# Side-chain preferences of a nanobody against an Imm63 family immunity protein

A helical phenylalanine, followed directly by an arginine, distinguishes the site considered here, where aromatic rings lie among charged side chains. The target is an Imm63 family immunity protein from Clostridium, and the binder is a 115-residue nanobody. All structures and outcomes described here are computed predictions, not experimental measurements.

Target sequence: MKKSAYHYVISEKRQEIKHQVTKNLDELLYSTFKYITFEMACDYEVRNRMEGQDFRRLLFNKQLELINLISEEFSLLLKTEIEVILKKYPFKD

Starting binder: QVQLQESGGGLVQAGGSLRLSCAASGSEVVFGYVTWYRQAPGKQREWVATMRSNGKLKYASSVEGRFTLSRDNAKNTVYLQMNSLKPEDTAVYYCNLEDPEGDYWGQGTQVTVSS

This is the structural model for those sequences.
């Protein structure tokens, strides 16, 4: 019975490690695509700036559109982060 | 809070050169996107050039090959080297710093190119 208990403990540790790696990968992917889509949205916004409007309206909408093409889950995460930013720094238009 | 100060504008003959500076102060500045715009009297503000935080440079087609962006991180300053100036380059030049919390503008510096 020692072998059975040892294999069970090893299996639980492998599951925990797999969860840790998967969570870290998701966090890395989100951070990477957030950066990429932010850079793309900035390039778009500076060329299409609308006078009299807070530049972040166009910037954030474009970024959300782009990241949603990659992952709807990432789009929801980004939307939440944007809401936190806007609570502290509301649009000024 | 970030404050931007442009300098280096002036009067120059066509074919001449000027170097504009955009100095940032007020905190440790993280250059997100630094963009030069220009505005001639009676016209809309025009995008000129952008430096990304990673140093990647983009230029409007009307200035590409003549204008060069650079930065000095130690001085928190971005430069716009303007060569082969034309009367059409006459404008007030503004630097703009963007980040997700908002943008910051300098006061502008006048560039006048005489024929």
């Amino acid at each position: 019975m020692k072998k059975s208990a040892y294999h069970y403990v090893i299996s639980e540790k492998r599951q925990e490690i797999k969860h840790q790696v998967t969570k870290n990968l998701d966090e890395l992917l989100y951070s990477t695509f957030k950066y990429i889509t932010f850079e793309m949205a900035c390039d778009y916004e500076v060329r299409n700036r609308m006078e009299g409007q807070d530049f972040r309206r166009l910037l954030f909408n474009k970024q959300l559109e782009l990241i949603n093409l990659i992952s709807e889950e990432f789009s929801l995460l980004l939307k939440t982060e944007i809401e936190v930013i806007l609570k502290k720094y509301p649009f000024k238009d | 809070q970030v404050q931007l100060q442009e300098s280096g504008g002036g009067l120059v003959q066509a074919g001449g050169s000027l170097r504009l500076s955009c100095a940032a102060s007020g905190s440790e500045v993280v250059f997100g996107y630094v963009t030069w715009y220009r505005q001639a009297p009676g016209k809309q503000r025009e995008w000129v050039a952008t430096m990304r935080s990673n140093g990647k440079l983009k230029y409007a087609s009307s200035v590409e090959g003549r204008f060069t962006l650079s930065r000095d991180n130690a001085k928190n300053t971005v430069y716009l080297q303007m060569n082969s100036l034309k009367p059409e380059d006459t404008a007030v030049y503004y630097c703009n710093l963007e980040d997700p919390e908002g943008d910051y503008w300098g006061q502008g510096t006048q560039v006048t190119v005489s024929s």

Numbering is sequential along each chain and follows no antibody scheme. Each mutant is built on, and compared with, the working design, the best so far.

## 1. Asn54Thr

According to the prediction, Asn54Thr makes the binder better at holding the target, and the mutant becomes the working design. The starting binder has no reliable placement, whereas Thr54, in CDR2, now grazes target Tyr35 and Glu39. Such faint contact hardly explains the gain.

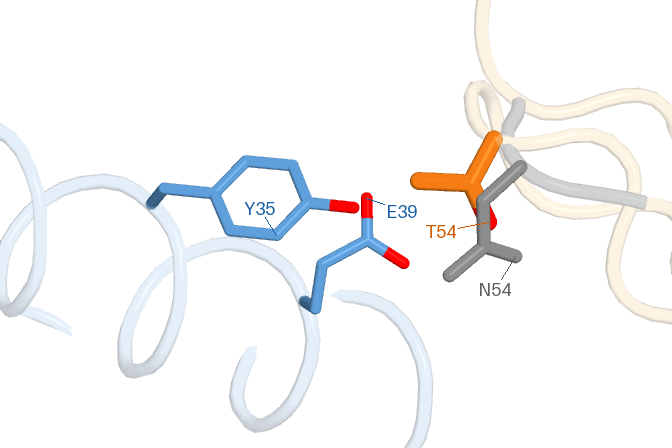
Asn54Thr near target Tyr35 and Glu39, with the old side chain gray, the new one orange and target residues blue. Here and below, any dashes link polar atoms that lie close in one sampled model; some don't hold up in repeat predictions, and the text doesn't count them.

## 2. Glu98Lys + Glu101Ser

With Glu98Lys + Glu101Ser in CDR3, the binder is predicted to hold the target far more firmly, and both are kept. Binder Glu98 pairs with target Arg49 but sits near target Glu45; lysine gives up both interactions while staying against target Phe55. Binder Ser101 still touches target Tyr89 but loses a backbone hydrogen bond to target Arg56, and binder Trp105 newly meets Arg49. Reduced charge repulsion may help, though neither mutation is isolated.

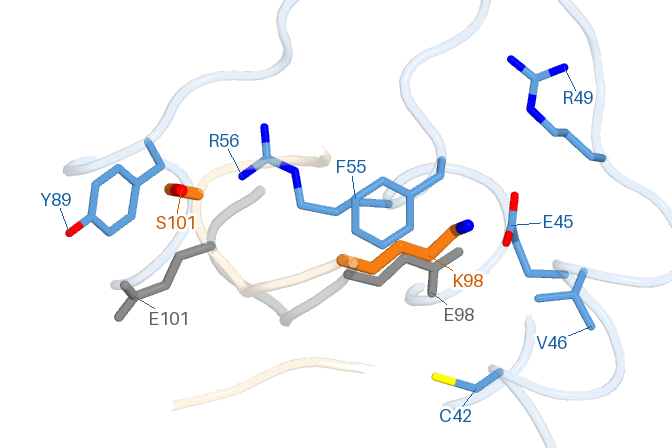
Glu98Lys + Glu101Ser, with target residues including Glu45, Arg49, Phe55 and Tyr89.

## 3. Ser101Val + Asp103Asn

Ser101Val + Asp103Asn within CDR3 disfavors predicted binding and is discarded. The positions still rest on target Tyr89 and Phe55 respectively, and binder Tyr33 even gains a hydrogen bond to target Glu45. The contacts leave the decline unexplained.

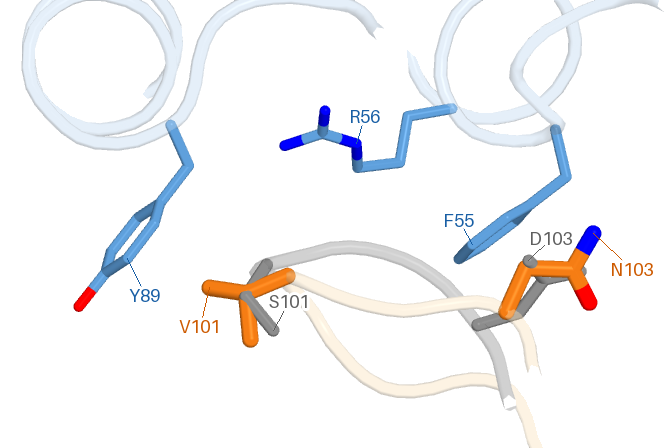
Ser101Val + Asp103Asn beside target Phe55, Arg56 and Tyr89.

## 4. Gly102Val

Should Gly102Val be adopted, the target is expected to be held far more weakly, so glycine stays. This CDR3 residue skims target Phe55 and Arg56; with valine, no dependable complex emerges. The loop may need glycine's small size or backbone freedom.

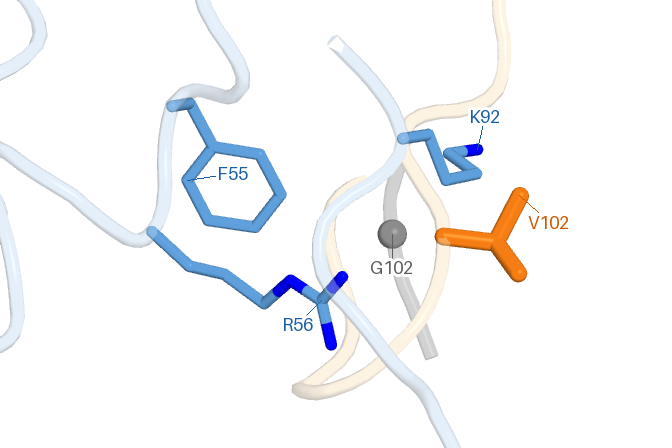
Gly102Val laid onto the earlier pose, with target Phe55, Arg56 and Lys92.

## 5. Phe31Trp + Pro100Leu

Predicted binding with Phe31Trp + Pro100Leu improves, and both carry forward. In CDR1, Phe31 makes no lasting contact, whereas tryptophan reaches target Phe38. Binder Leu100 keeps proline's backbone hydrogen bond to target Arg56 and adds packing against target Ile85 and Tyr89. Either mutation could help by burying nonpolar surface.

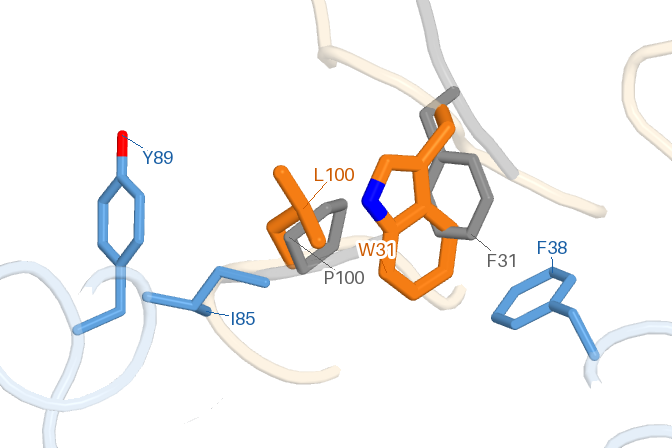
Phe31Trp + Pro100Leu with target Phe38, Ile85 and Tyr89.

## 6. Tyr33Ala + Leu57Glu

According to the prediction, Tyr33Ala + Leu57Glu leaves the binder about as good at holding the target, and neither is adopted. Alanine removes CDR1 Tyr33's contact with target Cys42, while CDR2 position 57 has no stable partner either way. The tyrosine ring appears dispensable here.

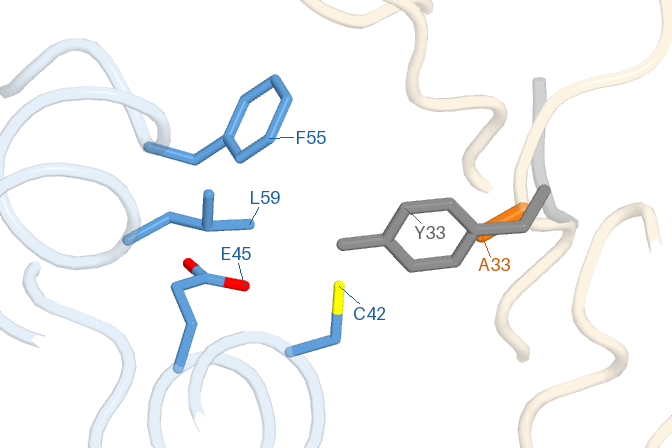
Tyr33Ala with target Cys42, Glu45, Phe55 and Leu59.

## 7. Lys58Glu + Gly102Arg

With Lys58Glu + Gly102Arg, the modelled binder holds the target far less firmly, and both are dropped. Charge reversal removes the CDR2 lysine that pairs with target Asp43, and the binder's placement becomes uncertain. Given Gly102Val, losing the glycine could be enough.

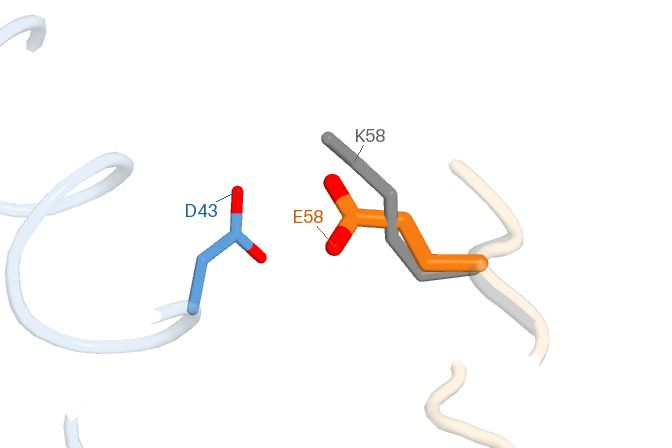
Lys58Glu laid onto the earlier pose, beside target Asp43.

## 8. Arg52Pro

Arg52Pro within CDR2 strongly disfavors predicted binding and is rejected. Arginine forms salt bridges with target Glu39 and Asp43, a helical turn apart, whereas proline merely brushes Glu39. Lost charge pairing is the likely cause, though proline may also distort the backbone.

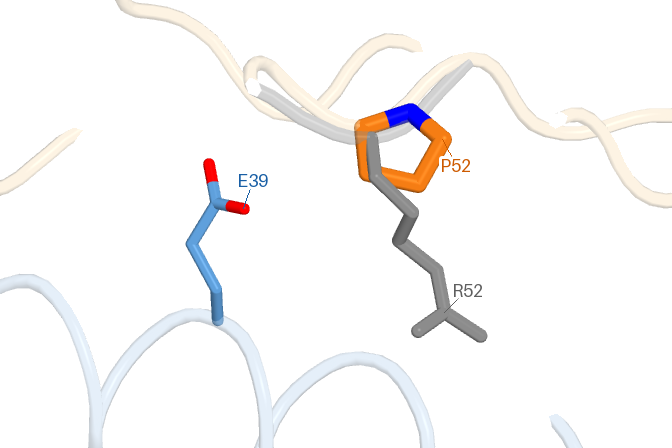
Arg52Pro near target Glu39, with the old binder laid onto the new pose.

## 9. Lys98Glu + Ser101His

Should Lys98Glu + Ser101His be adopted, the predicted hold will be far weaker, so neither is kept. Binder Lys98 lies against target Phe55, while binder Ser101 touches target Tyr89 and makes a backbone hydrogen bond to target Lys92. The mutant cannot be placed reliably, perhaps through histidine's bulk or renewed repulsion from target Glu45.

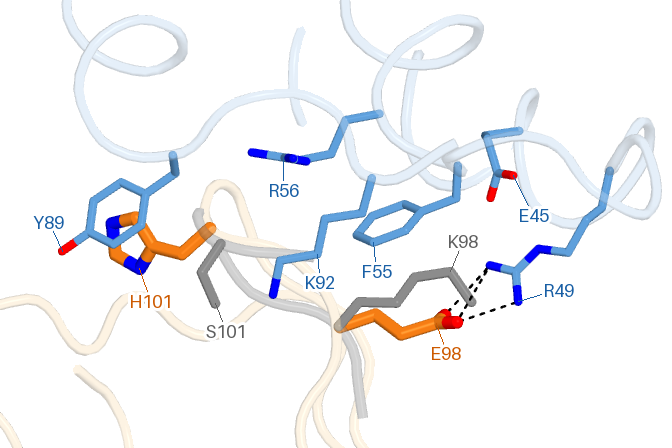
Lys98Glu + Ser101His, with target residues including Glu45, Phe55, Tyr89 and Lys92.

## 10. Thr35Phe + Arg52Asn

Computed binding with Thr35Phe + Arg52Asn worsens sharply, and the working design stands. No convincing complex remains. Asparagine cannot reproduce the salt bridges to target Glu39 and Asp43, and phenylalanine may crowd target Val46, which CDR1 Thr35 only grazes.

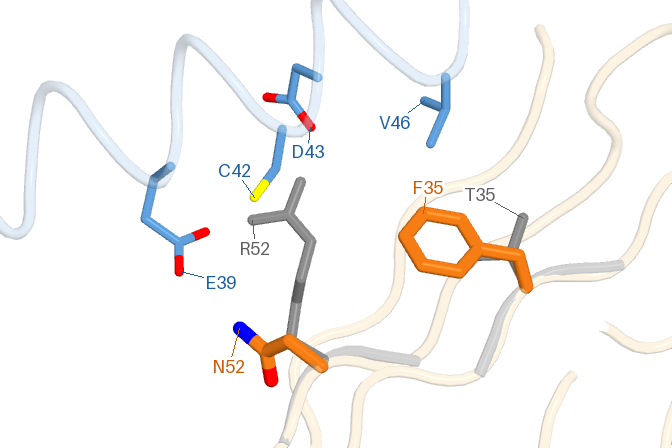
Thr35Phe + Arg52Asn laid onto the earlier pose, with target Glu39, Cys42, Asp43 and Val46.

## 11. Asp99Leu + Asp103Glu

According to the prediction, Asp99Leu + Asp103Glu makes the binder better at holding the target, and both are retained. Binder position 99 remains in marginal contact with target Phe55 and Arg56. Binder Glu103 stays against Phe55 and gains a salt bridge to target Arg49, although binder Lys98 now lies near that arginine too. Glutamate's longer reach is a plausible contributor, untested alone.

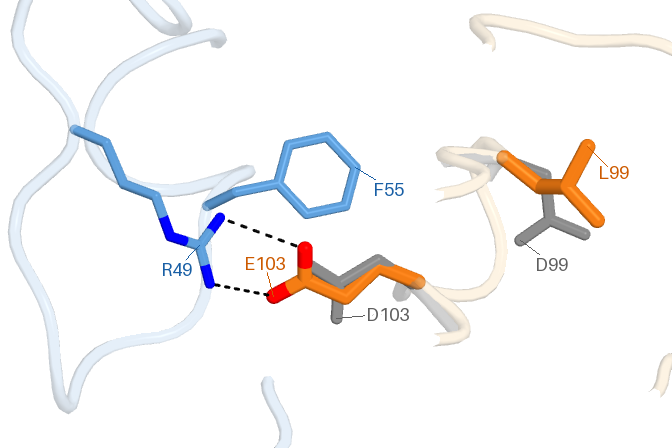
Asp99Leu + Asp103Glu beside target Arg49 and Phe55.

## 12. Gly32Ile

With Gly32Ile, the binder is predicted to hold the target less firmly, and the mutant is set aside. Unlike glycine, this CDR1 isoleucine engages target Phe38, Phe55 and Leu59. However, the binder shifts, and its framework Tyr37 leaves target Arg49 while its Trp47 leaves target Val46 and Arg47. These losses may outweigh the new packing.

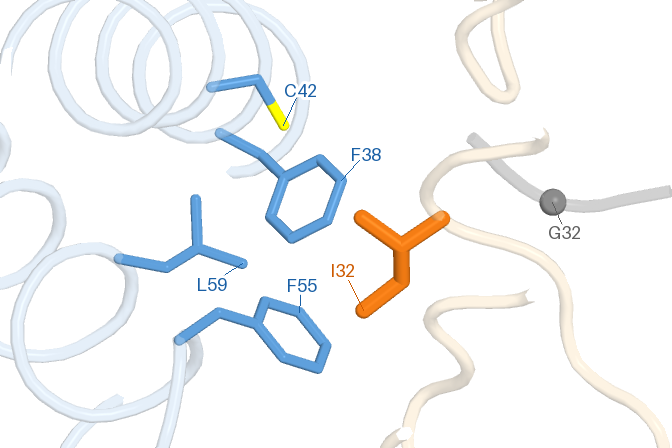
Gly32Ile with target Phe38, Cys42, Phe55 and Leu59.

## 13. Tyr33Asn + Lys98Ile

Tyr33Asn + Lys98Ile within the binding loops disfavors modelled binding and is not kept. Asparagine scarcely reaches target Cys42. Isoleucine still meets target Phe55 but lacks the salt bridge that lysine now makes with target Glu45, and binder Trp105 leaves target Arg49. Since the tyrosine seemed dispensable earlier, losing lysine is the likelier cause.

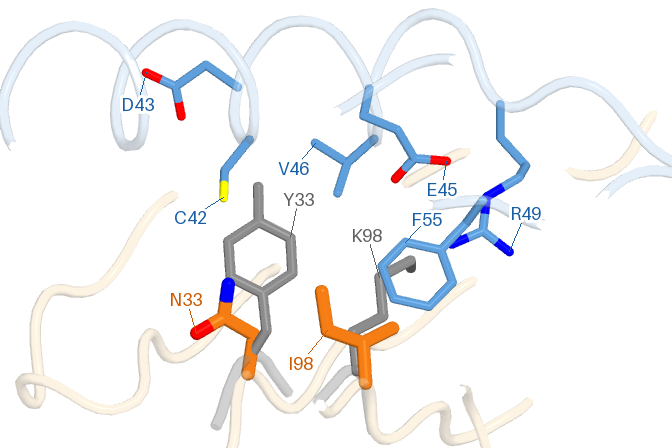
Tyr33Asn + Lys98Ile, with target residues including Cys42, Glu45, Arg49 and Phe55.

## 14. Tyr33Arg + Thr50Gly

Should Tyr33Arg + Thr50Gly be adopted, the target is expected to be held much more weakly, so both are rejected. Binder position 33 trades target Cys42 for salt bridges to target Glu39 and Asp43, and CDR2 position 50 loses its faint contact with target Val46. The binder moves and its Tyr37 and Trp47 again disengage, which the new bridges apparently cannot offset.

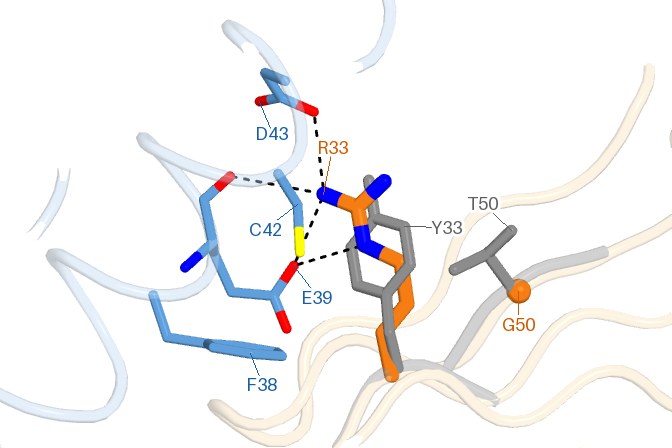
Tyr33Arg + Thr50Gly near target Phe38, Glu39, Cys42 and Asp43, with the old binder laid onto the new pose.

## 15. Gly32Ile + Tyr33Gly

Predicted binding with Gly32Ile + Tyr33Gly improves, and both enter the working design. Binder Ile32 reaches target Phe38 and Phe55, this time with the framework contacts intact. Binder position 33 releases target Cys42, which binder Arg52 now touches. Because Gly32Ile alone is unfavorable, removing the neighboring ring plausibly makes room for isoleucine to fit.

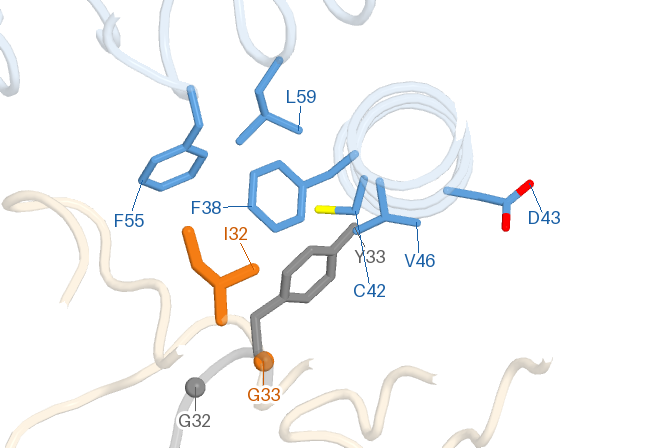
Gly32Ile + Tyr33Gly, with target residues including Phe38, Cys42 and Phe55.

## 16. Lys98Tyr + Gly102Leu

According to the prediction, Lys98Tyr + Gly102Leu makes the binder far worse at holding the target, and both are discarded. Tyrosine lies against target Val46 and Phe55 but forfeits the salt bridge to target Glu45, while leucine only skims the surface. Binder Ile32 loses Phe55, and binder Ser101 loses its hydrogen bond to target Lys92. Either mutation could be responsible.

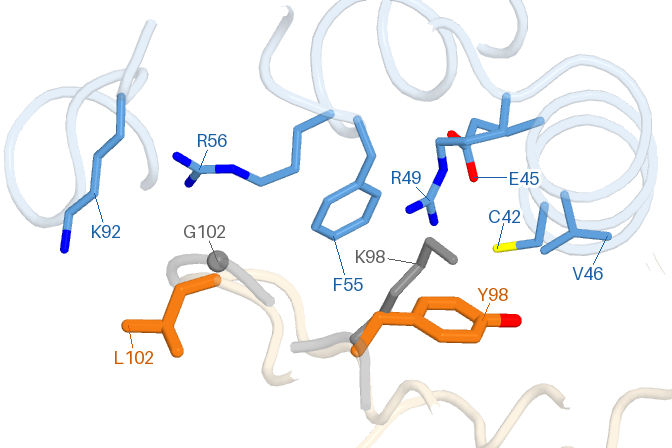
Lys98Tyr + Gly102Leu, with target residues including Glu45, Val46, Phe55 and Lys92.

## The resulting design and the target's preferences

The best design is mutant 15, predicted to bind far better than the start, with a confidently modelled interface. It carries Phe31Trp + Gly32Ile + Tyr33Gly + Asn54Thr + Glu98Lys + Asp99Leu + Pro100Leu + Glu101Ser + Asp103Glu.

Final binder: QVQLQESGGGLVQAGGSLRLSCAASGSEVVWIGVTWYRQAPGKQREWVATMRSTGKLKYASSVEGRFTLSRDNAKNTVYLQMNSLKPEDTAVYYCNLKLLSGEYWGQGTQVTVSS

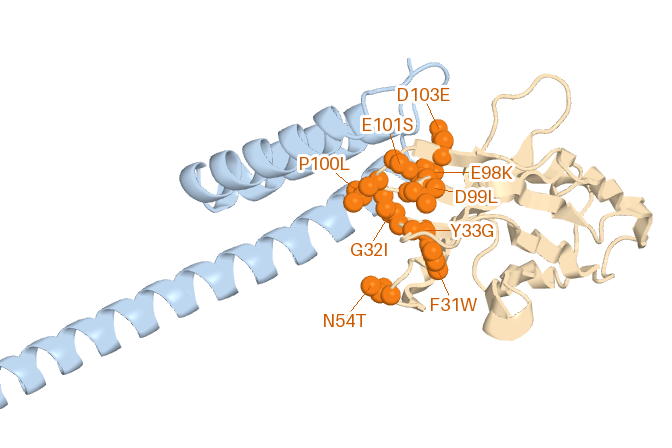
The whole final complex, with the target pale blue, the binder pale orange and side chains that differ from the start as orange spheres.

The predictions favor surrounding target Phe55 with binder Ile32, Lys98 and Glu103, with the isoleucine accompanied by glycine at 33. They also favor matched charges: binder Arg52 against target Glu39, binder Lys98 against target Glu45, and binder Glu103 against target Arg49. In CDR3, nonpolar Leu100 and small Ser101 cover target Ile85 and Tyr89 and form backbone hydrogen bonds to target Arg56 and Lys92. The framework aromatics Tyr37, Trp47 and Trp105 cover the target stretch containing Val46, Arg47 and Arg49. Several of these preferences rest on paired mutations and remain inferences.

The predictions disfavor replacing binder Arg52, Lys98 or Gly102, and gaining CDR1 contacts at the price of pulling the framework off the target.